The target is an AraC-type arabinose-binding/dimerisation domain-containing protein from Paenibacillus.

Target sequence: MANVKERYAPAWTDDSKRLVSAPSPFAKQSLFYVQEIGHFRTLPAYFTERERLDSYLIVFTLDGQGSLTYRGDAYSVSAGQWFWIDCMDYHHYRTHADRLWELLWVHFNGPSAKGYYDCFAEEGR

Starting nanobody, numbered sequentially along the chain: QVQLVESGGGLVQAGGSLRLSCAASGFTDEIILMRWYRQAPGKEREWVAAIKVETGYPYYADSVKGRFTISRDNAKNTVYLQMNSLKPEDTAVYYCNVRALDRSGNLIDYWGQGTQVTVSA

Computed backbone of the complex, before any changes:
């Protein structure tokens, strides 16, 4: 069951950044390793709809506003707010069209990542 | 005016089926999720199922997976909950919920009045 399902609009400015990491064998055996990080200044059409990606994602909002649908609920995030999701579960996020979302994000995984995420998610947020 | 009207509740024997409907009208904000919650006597309201309106993607609480199916009729702006293999512990008032996004980016919940489902042993 490893089929990533993804729809997205790559609507961000030219000065946005996206860095992909190829983790070493040691990193994969550790508690955490980074898969990808980025800083996006979004344009109005920006969205991602995805499931079944073997990754955890933290998104931190620097400015503007984003919205997230995840695990049966919907959330709005503005400056200083953030979310942490398990990308195996269906998720959809997008920018507010007028208050364009500026975000920092990190995709990560590791042998213990699920355990830490589950502990965080049970404390609610 | 925004209205949510539930129907389809009733009395049914264990193992039976019911289909709940919720008709949504009067919305000018973007509907993000249409959801079902339930509340048994003496318990807190609990989430049952949701459907993302834009894509039709369904979500289920663990307690109902495989027995309940949420679906939506786009033409009528109506959400359904097909409840199969009902158990006495499914007895509750079932509430329709809409989670909408207003133009300012705020999320707003709207609730129906509820419909009683009673499952006898």

All structures and binding effects here are model predictions and should not be taken as experimental results.

Q: Would swapping the starting nanobody for its Y59Q variant improve predicted binding?

A: No, a predicted setback. Tyr59, in CDR2, rests against the target's Arg71 and Gly72, whereas the glutamine variant cannot be placed reliably on the target. A broad aromatic face probably covers this patch better than a flexible polar side chain. The starting design remains the parent sequence.

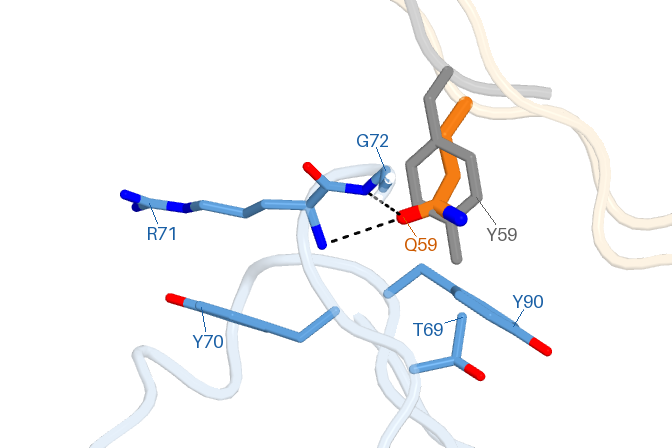
Y59Q near target Thr69, Tyr70, Arg71, Gly72 and Tyr90, with the old side chain gray, the new one orange and target residues blue. In every panel, a dashed line is a polar contact in that particular model; the description keeps to bonds found in a majority of the models.

Q: What is the predicted verdict on R99H: tighter, looser or the same binding?

A: Looser. The binder's Arg99, in CDR3, forms a salt bridge with target Asp73 and a hydrogen bond to the backbone of Ala74. Histidine is shorter and mostly uncharged, which may explain why no convincing complex emerges. Arginine stays.

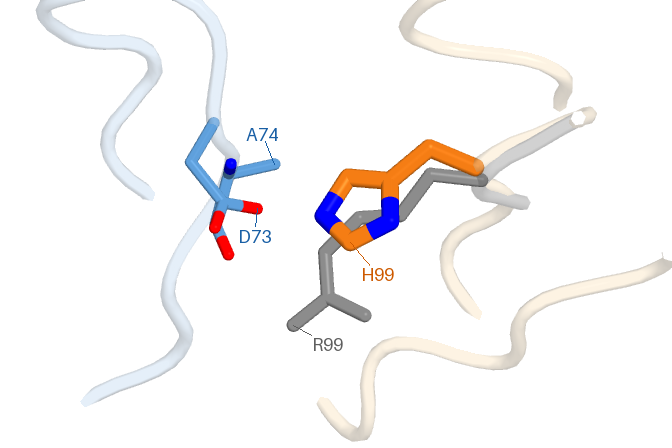
R99H, overlaid on the earlier design's pose, beside target Asp73 and Ala74.

Q: What is R99K expected to do to the interaction?

A: It tightens the predicted interaction. Lysine keeps the salt bridge to target Asp73 and lies against Ala74 instead of hydrogen-bonding to it. Elsewhere, binder Glu54 gains a salt bridge to target Arg94. A long, positive side chain seems to suffice here, and the gain may partly reflect that distant contact. R99K joins the parent sequence.

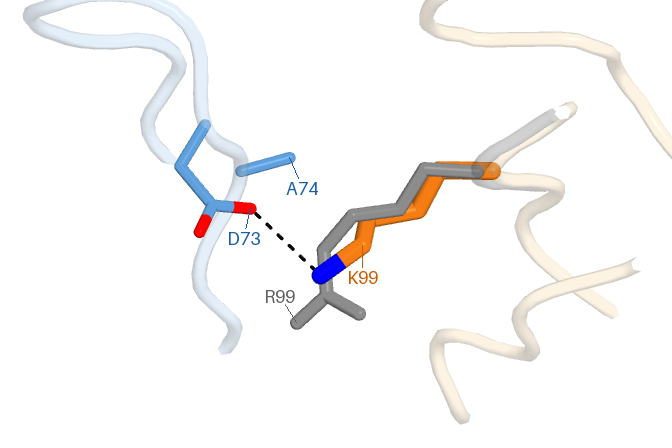
R99K beside target Asp73 and Ala74.

Q: Would the T55D variant be a predicted improvement on the parent sequence?

A: No, a setback in the model. Thr55, in CDR2, touches target Glu49 and hydrogen-bonds to Tyr90. Aspartate would bring a negative charge close to that glutamate, a plausible reason why the variant's position becomes uncertain. Threonine is kept.

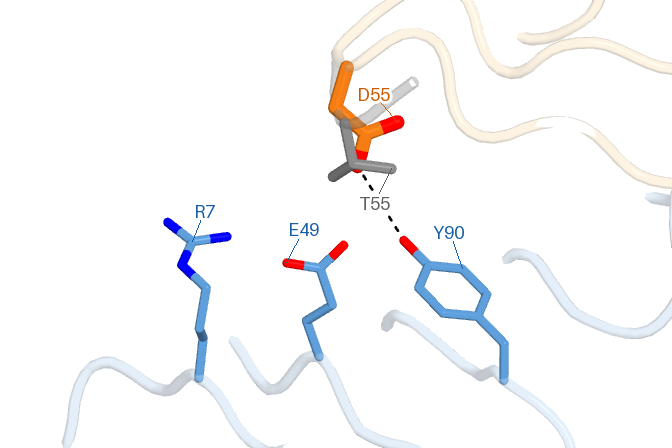
T55D with target Arg7, Glu49 and Tyr90.

Q: Is modelled binding tighter, looser or the same with L107D?

A: Much looser. Leu107, in CDR3, lies along the target strand at Ala74, Tyr75 and Ser76. With aspartate, the model finds no dependable arrangement, presumably because a short, charged group cannot replace leucine's nonpolar contact. The substitution is dropped.

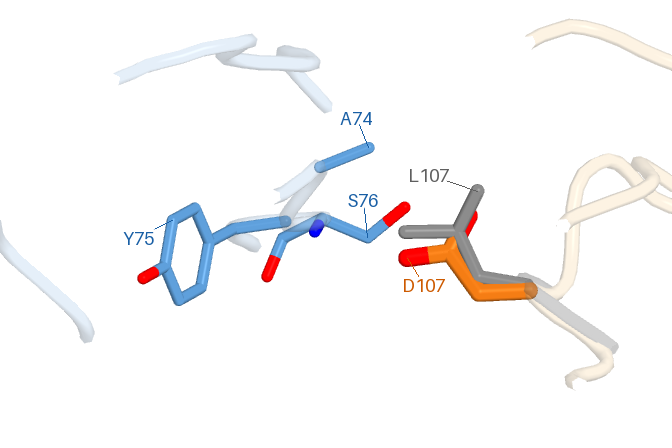
L107D against target Ala74, Tyr75 and Ser76.

Q: What does K99L do to the computed interaction?

A: It loosens it greatly. Lys99 pairs with target Asp73 and touches Ala74. Leucine offers nonpolar surface but no charge, and the binding mode is left unresolved. Together with the histidine result, this suggests that the salt bridge is what counts. Lysine stays.

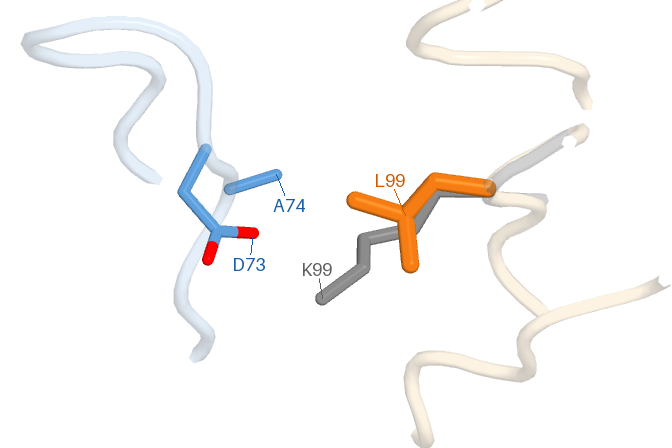
K99L, superimposed on the earlier design's pose, beside target Asp73 and Ala74.

Q: Would adopting L107W improve our predicted hit?

A: No, a large predicted setback. Leucine's contact with target Ala74, Tyr75 and Ser76 gives way to a complex the model cannot settle. Tryptophan is also hydrophobic, but probably too bulky, so size seems to matter here along with polarity. Leu107 is retained.

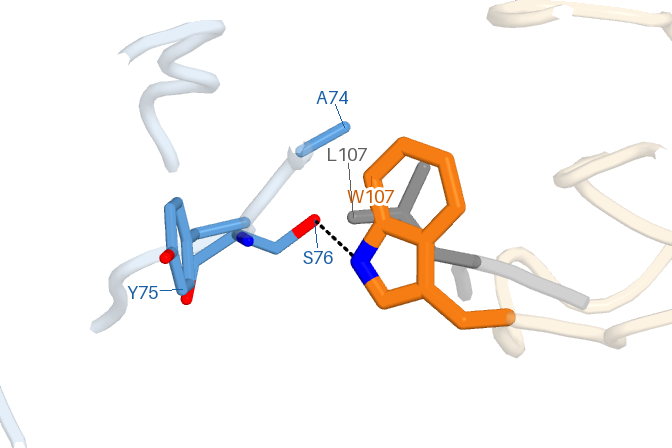
L107W against target Ala74, Tyr75 and Ser76.

Q: How does the model judge R35N: tighter, looser or the same?

A: Far looser. Arg35, assigned here to CDR1, hydrogen-bonds to the backbone of target Gly72 and forms a salt bridge with Asp73. Asparagine can donate hydrogen bonds but lacks the reach and charge, which likely explains why it yields no trustworthy fit. The parent sequence is unchanged.

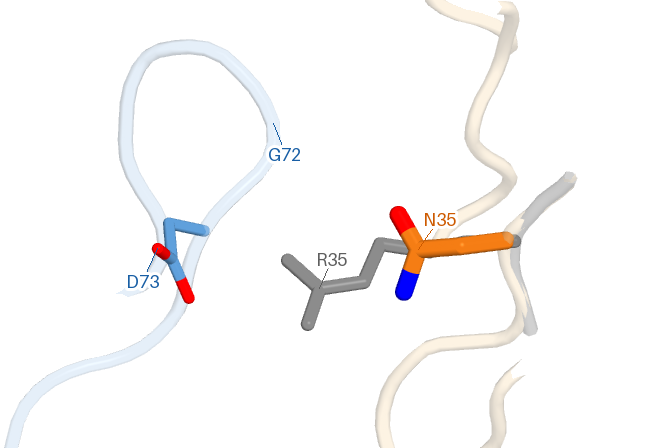
R35N, laid onto the earlier design's pose, near target Gly72 and Asp73.

Q: What effect is E30Y predicted to have on the interaction?

A: It loosens it sharply. Glu30, in CDR1, makes a salt bridge with target Arg94, while the tyrosine variant has no well-defined placement. An aromatic ring can stack on arginine, but this site appears to prefer an opposite charge. Glutamate stays.

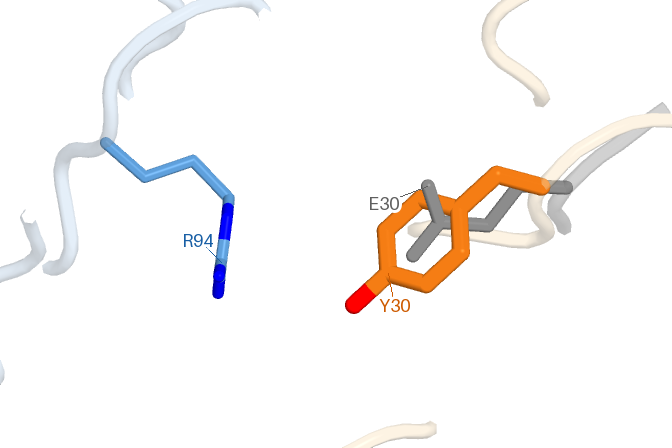
E30Y near target Arg94.

Q: Would replacing the parent sequence with its R35L variant help predicted binding?

A: No, a major setback in the model. Leucine can reproduce neither arginine's hydrogen bond to target Gly72 nor its salt bridge to Asp73, and no credible complex results. Both polar and nonpolar replacements fare badly, pointing to a need for length and positive charge. Arg35 is kept.

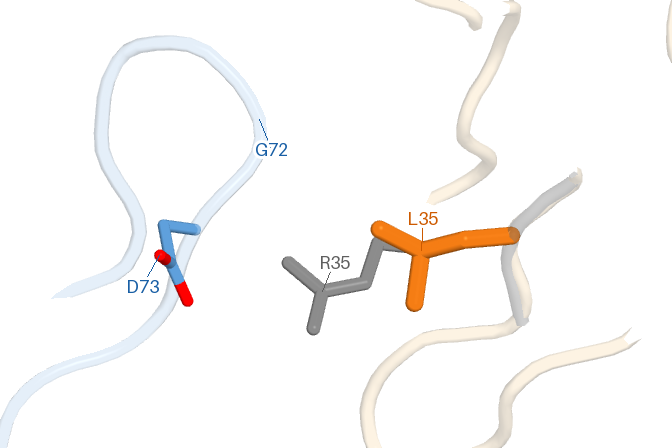
R35L, overlaid on the earlier design's pose, near target Gly72 and Asp73.

Q: Does A50N give tighter, looser or the same predicted binding?

A: Much looser. Ala50, in CDR2, only grazes target Gly72, yet with asparagine the nanobody's position becomes doubtful. So light a contact explains little by itself, though there may be no room for a larger polar group. Alanine remains.

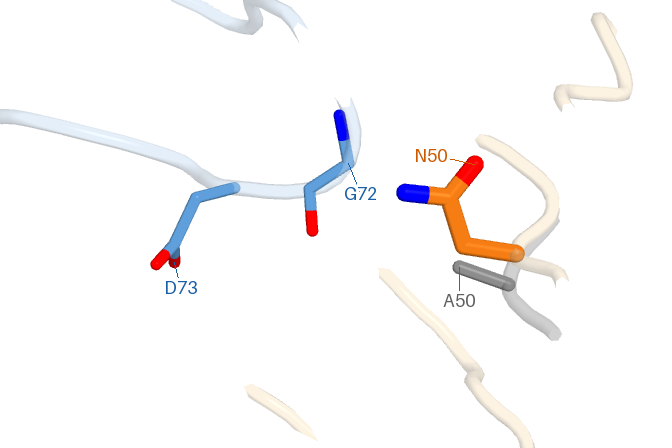
A50N near target Gly72 and Asp73.

Q: What happens to the modelled interaction with R103D?

A: It loosens. Arg103, in CDR3, hydrogen-bonds through its backbone to target His96, and the aspartate variant lacks a reliable fit. Aspartate has the same backbone atoms, so that contact does not explain the loss. Repulsion from nearby target Asp98 is one possibility. The substitution is discarded.

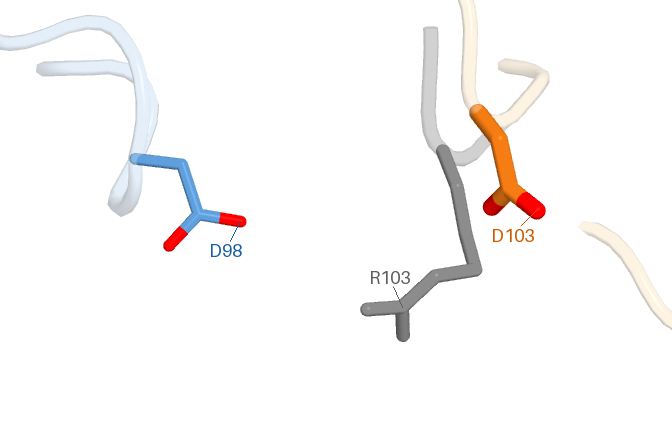
R103D near target Asp98.

Q: Would exchanging the parent sequence for the Y59W variant improve predicted binding?

A: Yes, a large predicted improvement. In the parent sequence, Tyr59 contacts target Arg71, Gly72 and Tyr90. Tryptophan keeps these and also reaches Thr69. The gain comes even though binder Glu54 loses its salt bridge to target Arg94 and binder Gly105 its backbone hydrogen bond to Gln65. Given the glutamine result, this patch seems to reward a wide aromatic surface. Y59W is carried forward alongside R99K.

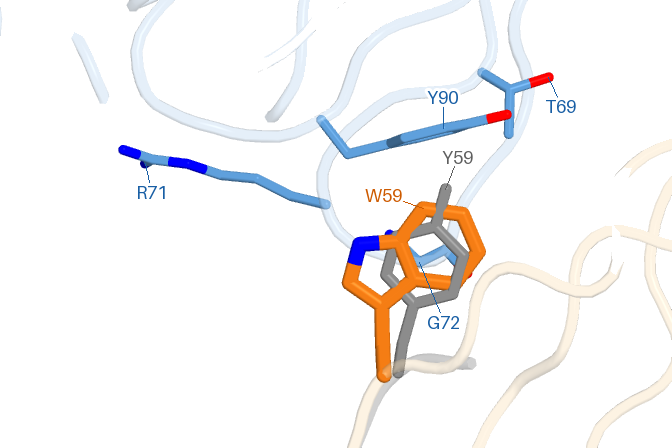
Y59W with target Thr69, Arg71, Gly72 and Tyr90.

Q: What is the computed verdict on K52E: tighter, looser or the same?

A: Tighter. Lys52, in CDR2, hydrogen-bonds to target Thr69 and leans on Thr69, Tyr90 and His92. Glutamate hydrogen-bonds to each of them while staying snug against Thr69 and His92. Their hydroxyl and imidazole groups can donate hydrogen bonds, so a carboxylate plausibly suits them better.

The surroundings shift too. Binder Glu54 regains target Arg94, binder Tyr57 hydrogen-bonds to target Glu51, and Trp59 loses touch with Thr69. The backbone of binder Arg103 switches from target His96 to the target's own Arg99. K52E enters the parent sequence.

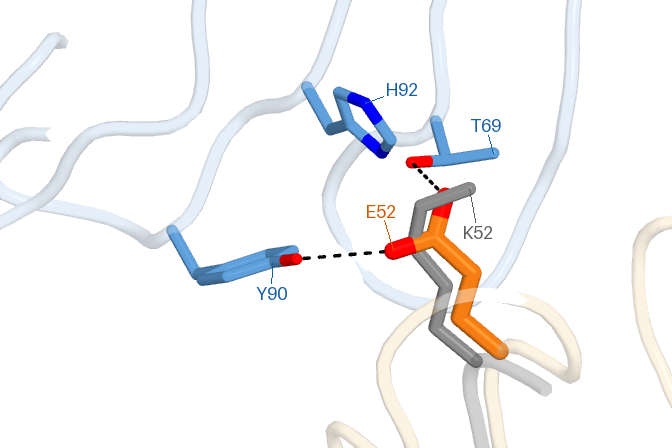
K52E with target Thr69, Tyr90 and His92.

Q: What is K99R expected to do to the interaction?

A: Nothing notable; the predicted interaction holds. Lysine now contributes just its salt bridge to target Asp73. Arginine keeps that and restores the hydrogen bond to Ala74's backbone, without clear benefit. Lysine's earlier advantage thus seems to depend on context, with positive charge the shared requirement. The parent sequence keeps Lys99.

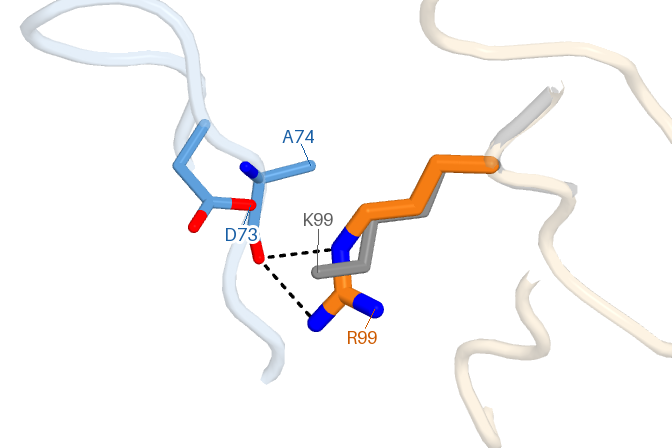
K99R beside target Asp73 and Ala74.

Q: Would switching to the Y57D variant improve our predicted hit?

A: No, a severe predicted setback. Tyr57, in CDR2, hydrogen-bonds to target Glu51 and rests on Tyr90. Aspartate removes the ring and hydroxyl and adds negative charge near target Glu49 and Glu51, which probably explains why the model cannot place this variant with any certainty. Tyr57 stays.

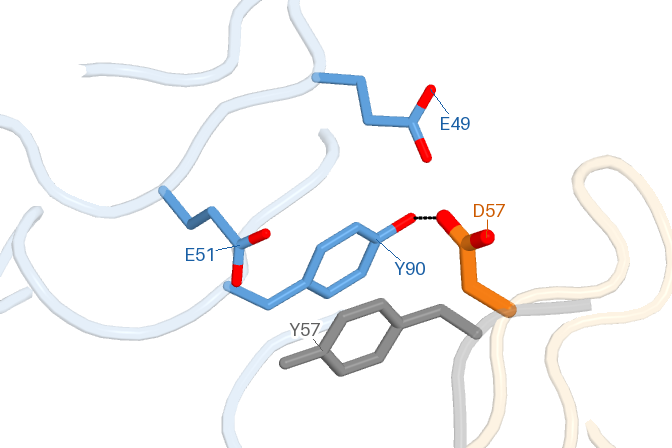
Y57D with target Glu49, Glu51 and Tyr90.

The best design carries K52E/Y59W/R99K. It is predicted to bind far better than the starting nanobody, though its modelled interface is only moderately confident.

Final sequence: QVQLVESGGGLVQAGGSLRLSCAASGFTDEIILMRWYRQAPGKEREWVAAIEVETGYPWYADSVKGRFTISRDNAKNTVYLQMNSLKPEDTAVYYCNVKALDRSGNLIDYWGQGTQVTVSA

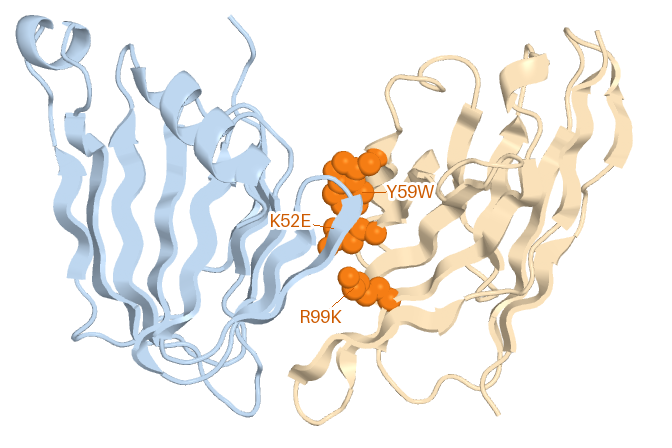
The whole final complex, with the target pale blue, the binder pale orange and side chains that differ from the start as orange spheres.

Against this target, the predictions favor long, positive side chains at binder positions 35 and 99, both paired with target Asp73, and an acid at 30 facing Arg94. They favor a large aromatic at 59 over target Arg71, Gly72 and Tyr90, and glutamate at 52 to hydrogen-bond with Thr69, Tyr90 and His92. Leucine suits 107 along the strand from Ala74 to Ser76, alanine suits 50, and threonine at 55 and tyrosine at 57 supply uncharged hydroxyls beside the target's Glu49 and Glu51.

The predictions disfavor removing the charge at binder positions 30, 35 or 99, putting aspartate at 55, 57, 103 or 107, enlarging 50 or 107, and giving up the ring at 59.